# Shaping a minibinder against an Arm DNA-binding domain

The target is an Arm DNA-binding domain-containing protein from Muribaculaceae, and the sequence used here may represent a single domain of it. Its binding site combines strands and a helix. The strands present the hydrophobic side chains of phenylalanine, isoleucine and leucine, bordered by glutamates and a lysine, while the helix adds both nonpolar and charged groups.

Target sequence: MKKNTFKVLFYLRGNHVNKDGTSAIMIRISIDGEIEQLTSKLYVDPKVWDTKRGRANGRSAKILELNGRLQDIDVSNI

Starting binder, 92 residues: HHEEESKSITPRLALQILRLLRKAMNSEDDDDEKEREVLKKIRKILKENGLDEEFEELFDEFYGDDMSFNIIKFILRLIAELIEEDEEEEED

All structures and outcomes described here are a model's predictions, plausible but untested by experiment.

The binder meets the target mainly through helices 1 and 4. Helix 1 lies along the target's Ile29, Ile31 and the stretch from Glu34 to Lys41, while helix 4 reaches its Phe6, Ile27, Ile73 and Val75. Each variant is made from, and compared with, the best design so far, called the baseline.

## Leu18Arg and Asp92Val

This pair is predicted to be severely damaging, and no reliable bound arrangement emerges. In the baseline, Leu18 of helix 1 rests against the target's Ile29 and Glu36, whereas Asp92, at the end of the chain, has no lasting contact. Burying a charge beside Ile29 is the likelier problem, although the two mutations are not tested separately.

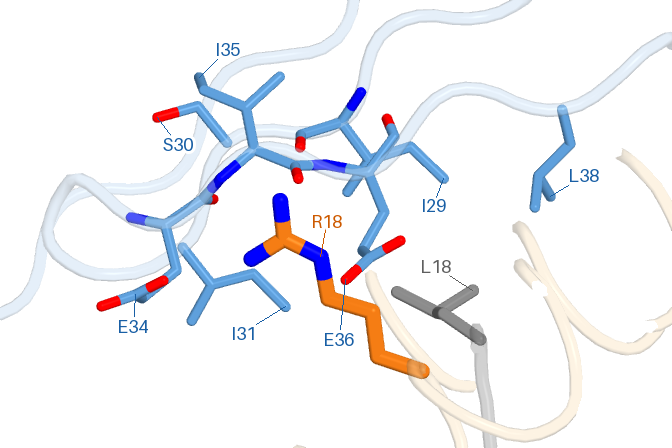
Leu18Arg is laid onto the baseline pose near target Ile29, Ile31 and Glu36, with the old side chain gray, the new one orange and target residues blue. In every panel, a dashed line is a polar contact in that particular model; the text goes by what most predictions agree on, which may be fewer bonds.

## Leu21Met

Leu21Met is predicted to be tolerated, and the baseline stays. Both side chains only graze the target's Leu38 from helix 1. Exchanging one nonpolar group for another of similar size appears to matter little here.

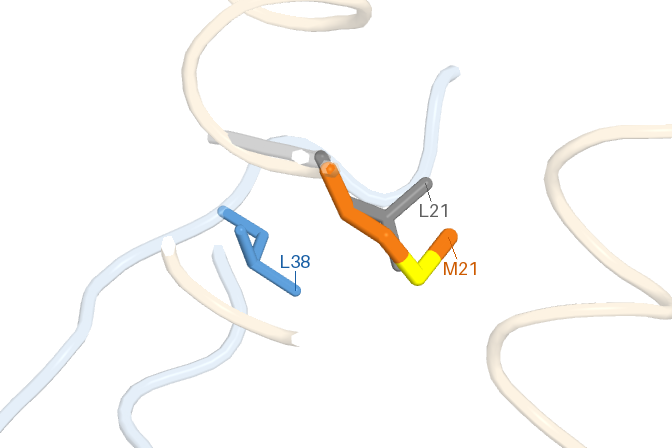
Leu21Met is shown beside target Leu38.

## Asp66Glu

With Asp66Glu, the design ranks about level with the baseline, which is retained. The longer acid in this loop preserves the salt bridge to the target's Arg69. Elsewhere, the binder's Phe69 meets target Ser40 and its Lys73 pairs with target Asp72, without a net benefit.

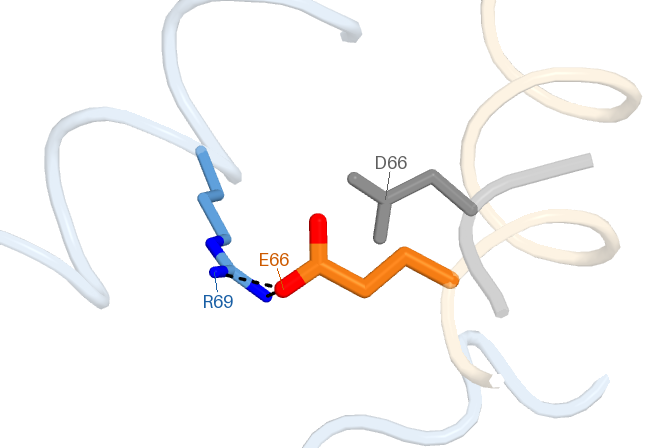
Asp66Glu is shown with target Arg69.

## Arg22Tyr

The Arg22Tyr variant ranks worse. From helix 1, arginine both lies against the target's Leu38 and forms a salt bridge with its Glu36. Tyrosine keeps the Leu38 contact but carries no positive charge, so the missing ion pair probably explains the decline.

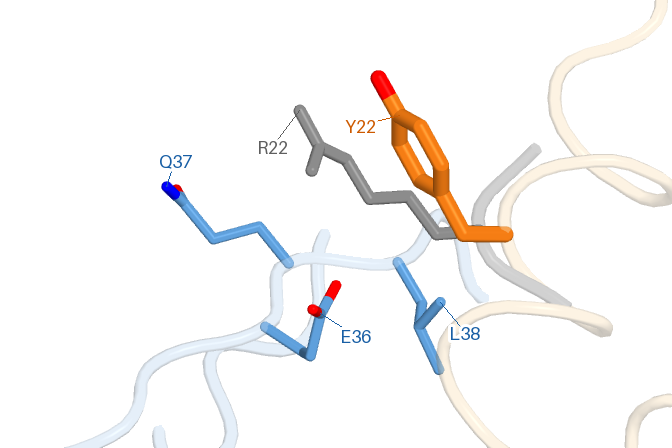
Arg22Tyr is shown near target Glu36, Gln37 and Leu38.

## Ile79Lys

Ile79Lys is predicted to be tolerated but does not displace the baseline. Isoleucine in helix 4 touches the target's Phe6 and Ile31. Lysine keeps Phe6, gives up Ile31 and hydrogen-bonds to target Asn77. The binder also shifts, bringing its Ile75 against target Phe6 and Ile27 while breaking the salt bridge from its Asp66. These gains and losses seem to cancel.

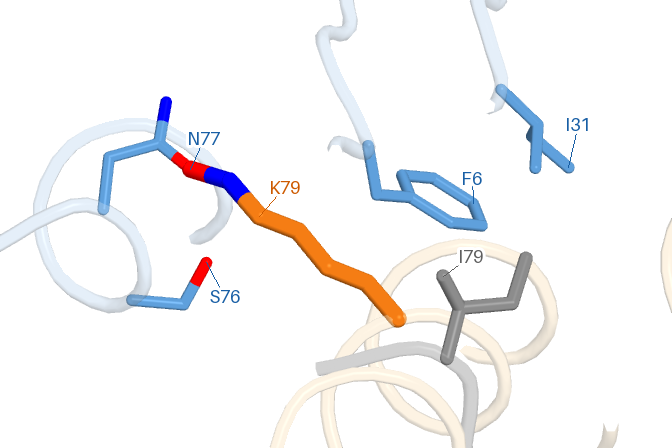
Ile79Lys is shown among target Phe6, Ile31, Ser76 and Asn77.

## Leu18Gln and Ile72Asn

Together these mutations rank far worse, leaving no dependable model of the complex. Leu18 normally covers the target's Ile29, and Ile72 of helix 4 covers its Ile27 and Leu38. Polar amides are poor partners for such hydrophobic surfaces, which plausibly accounts for the result, though the share of each mutation is unknown.

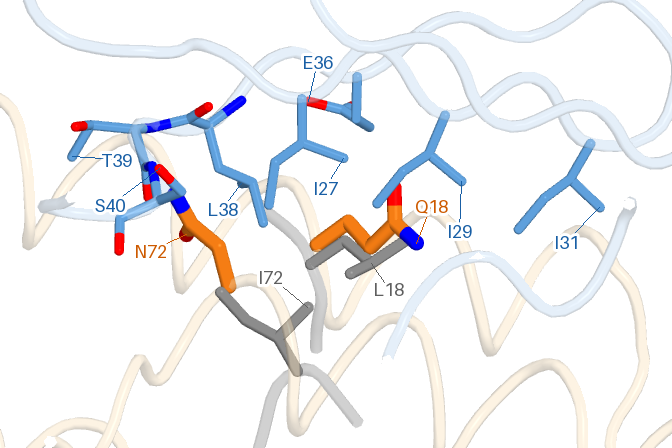
Leu18Gln and Ile72Asn are laid onto the baseline pose near target Ile27, Ile29, Glu36 and Leu38.

## Ile83Leu

Ile83Leu is predicted to be advantageous and becomes the new baseline. In the loop after helix 4, isoleucine touches the target's Asn4 and Phe6, while leucine is modelled against Phe6. Contacts rearrange elsewhere: the binder's Leu18 gains target Ile31 and its Leu21 settles on target Leu38, although its Leu76 leaves target Phe6. The two isomers differ in where they branch, so leucine may let the whole binder seat more comfortably.

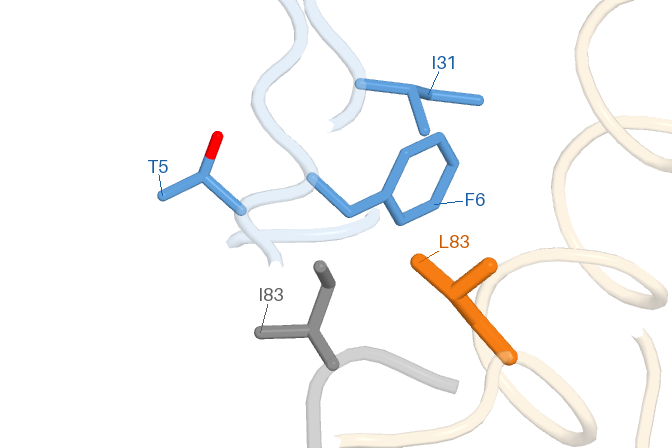
Ile83Leu is shown near target Thr5, Phe6 and Ile31, with the old binder laid onto the new pose.

## Arg22Ser

Serine at position 22 is predicted to be damaging. It hydrogen-bonds to the backbone of the target's Gln37 but loses arginine's contacts with Glu36 and Leu38. A new salt bridge from binder Glu35 to target Lys41 does not make up the difference. Serine and tyrosine both remove the pairing with Glu36, strengthening the inference that it matters.

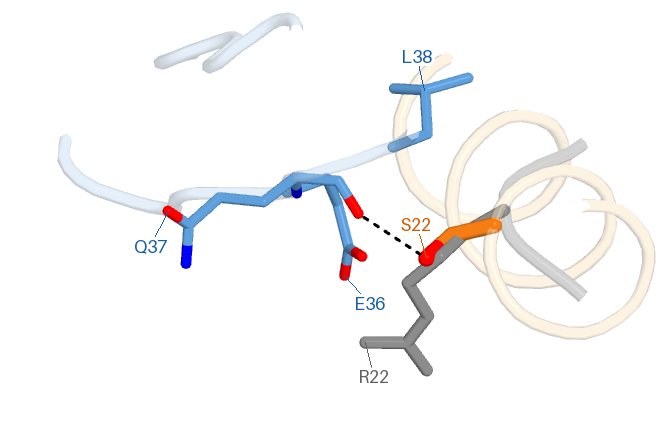
Arg22Ser is shown alongside target Glu36, Gln37 and Leu38.

## Leu15Phe

The Leu15Phe variant ranks better and is carried forward. Leucine in helix 1 contacts the target's Ile31 and Glu34, and phenylalanine extends this to Ile35 and Glu36. The broad ring probably covers the strand more fully, including the nonpolar stems of the glutamates. The binder's Arg19 loses its salt bridge to target Glu36, so that particular ion pair appears expendable.

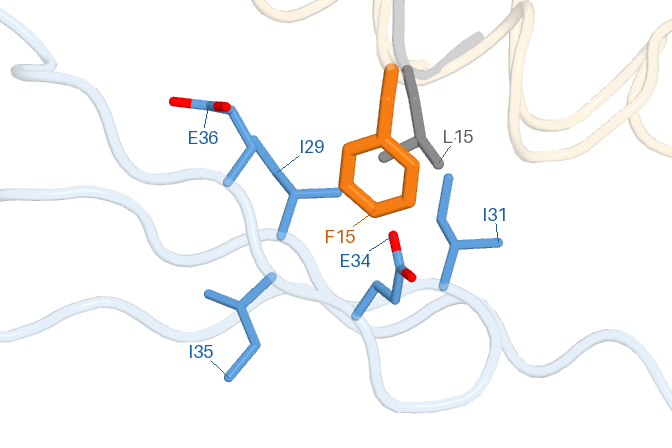
Leu15Phe is shown against target Ile31, Glu34, Ile35 and Glu36.

## Glu85Trp

Glu85Trp leaves the ranking essentially unchanged and is not kept. The loop glutamate only brushes the target's Lys2 and Asn4, whereas tryptophan lies against its Asn4, Phe6 and Ile78. The contacts do not explain why this wider coverage brings no gain.

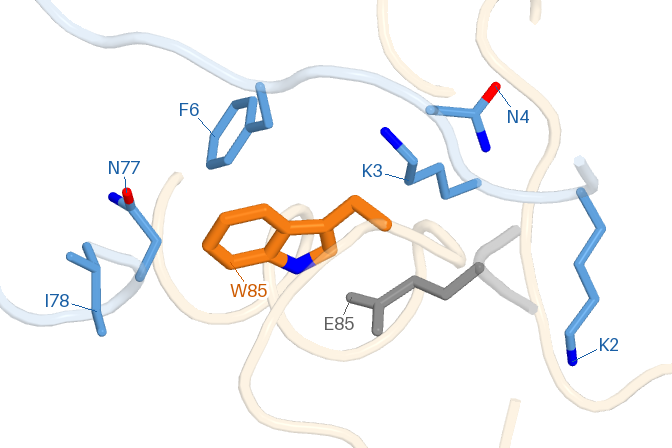
Glu85Trp is shown near target Lys2, Asn4, Phe6 and Ile78.

## Leu21Tyr

Tyrosine at position 21 is predicted to be highly damaging. Like leucine, it contacts the target's Leu38. However, the nearby binder residue Met25 loses target Leu38 and Lys41, and the backbone of binder Ser27 loses its hydrogen bond to Lys41. Restoring the Arg19 salt bridge does not compensate. Since methionine is tolerated on an earlier baseline, the bulky, rigid ring may be crowding this end of helix 1.

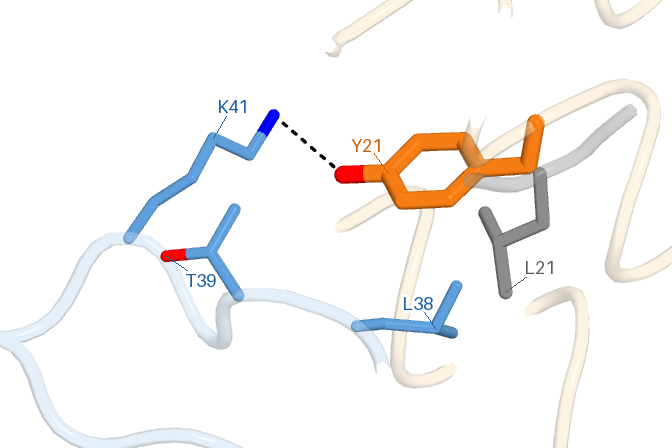
Leu21Tyr is shown with target Leu38, Thr39 and Lys41.

## Lys7Ser

Lys7Ser is predicted to be neutral, so the baseline stands. Neither side chain makes a persistent contact with the target from this loop, consistent with a position outside the interface.

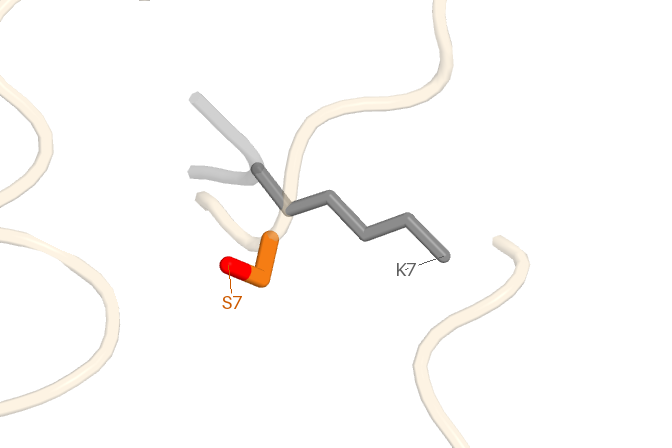
Lys7Ser is shown with no target residue close enough to be drawn.

## Ala80Ile and Leu83Val

This combination ranks much worse. At position 80 of helix 4, isoleucine keeps alanine's contact with the target's Phe6 and adds Val75. Leu83, which in this baseline reaches target Asn4, Phe6 and Ile31, becomes a valine touching only Asn4. Binder Leu21 and Met25 also lose target Leu38. Valine may be too short to fill the space, but isoleucine could equally disturb the fit.

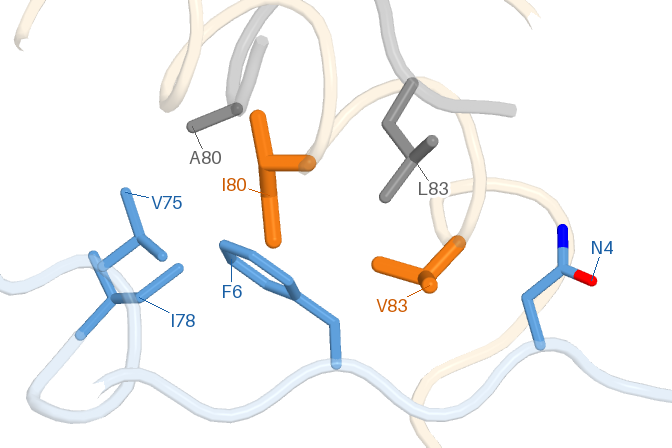
Ala80Ile and Leu83Val are shown near target Asn4, Phe6 and Val75, with the old binder laid onto the new pose.

## Leu83Tyr

A large drop in rank follows Leu83Tyr. Tyrosine retains leucine's partners, adds the target's Thr5 and Asp32, and hydrogen-bonds to Asp32. Yet the binder shifts: its Leu18 leaves target Glu36, and its Leu21 and Met25 leave target Leu38. The ring seems to win local contacts at the expense of seating helix 1.

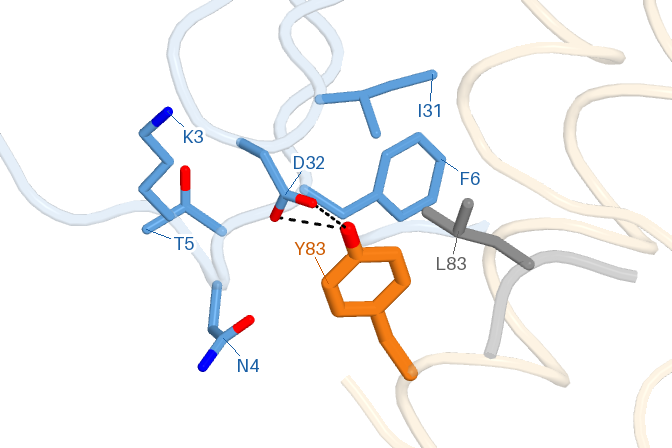
Leu83Tyr is shown among target Asn4, Thr5, Phe6, Ile31 and Asp32, with the old binder laid onto the new pose.

## Lys73Ala and Ala80His

These helix 4 mutations are predicted to be advantageous together, and both enter the baseline. Alanine at 73 gives up lysine's salt bridge with the target's Asp72 but still touches that residue and adds Ile73. Histidine at 80 keeps target Phe6 and reaches Val75. Closer packing against the target's helix may be responsible, though neither mutation can be credited alone. Isoleucine at 80 also reaches Val75, so that contact does not guarantee a gain.

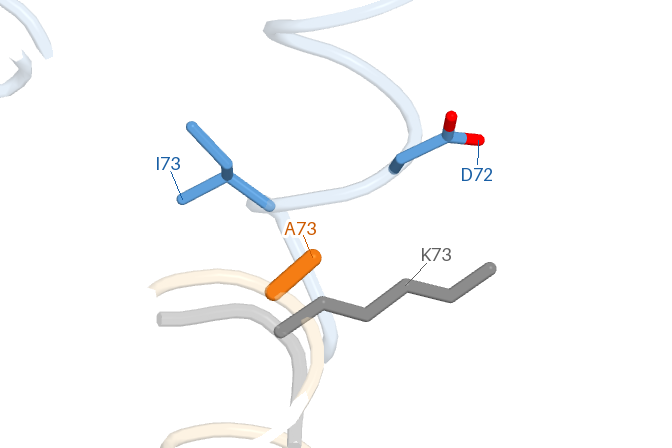
Lys73Ala is shown next to target Asp72 and Ile73.

## Met25His

Met25His ranks worse and is discarded. Both residues lie against the target's Lys41 from helix 1, and histidine adds hydrogen bonds involving the backbone, to target Thr39 and Lys41. The contacts offer no clear explanation, although burying a polar ring may cost more than these bonds return.

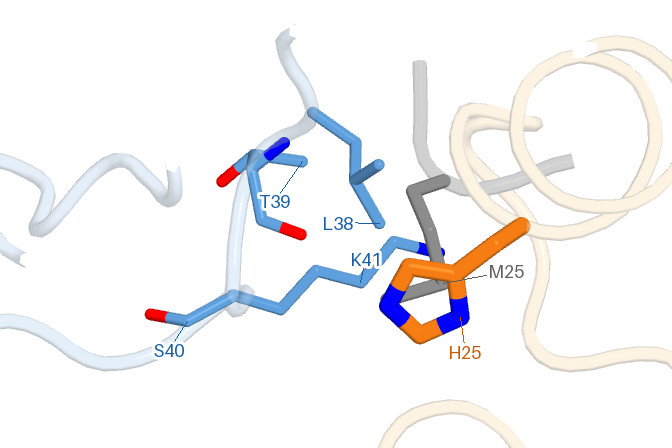
Met25His is shown beside target Leu38, Thr39, Ser40 and Lys41.

## The resulting design

The best design combines Leu15Phe, Lys73Ala, Ala80His and Ile83Leu. It ranks far better than the starting binder, and its interface is predicted with confidence.

Final sequence: HHEEESKSITPRLAFQILRLLRKAMNSEDDDDEKEREVLKKIRKILKENGLDEEFEELFDEFYGDDMSFNIIAFILRLIHELLEEDEEEEED

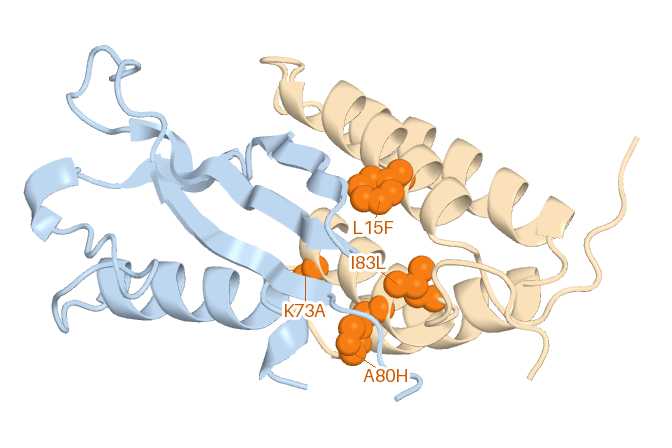
The final complex shows the target in pale blue and the binder in pale orange, with side chains that differ from the start as orange spheres.

## What the target wants from a binder

The predictions favor hydrophobic coverage of the target's strands. On the binder, this means phenylalanine at 15 over target Ile31 and Glu34 to Glu36, leucine at 18 over target Ile29, and isoleucine at 72 over target Ile27 and Leu38. Polar replacements at 18 and 72 are best avoided, though the evidence comes only from paired mutations. Arginine is preferred at 22, where it pairs with target Glu36, and methionine is preferred to histidine at 25.

Size and shape also count. Binder positions 21 and 83 suit leucine, while tyrosine at either is strongly disfavored and valine at 83 is suspect. Alanine at 73 and histidine at 80 are favored as a pair against the target's helix. Positions 7, 66, 79 and 85 accept the changes tried without benefit. Throughout, the predictions favor side chains that fit while leaving both helices seated, and extra contacts or hydrogen bonds alone are no assurance of a better design.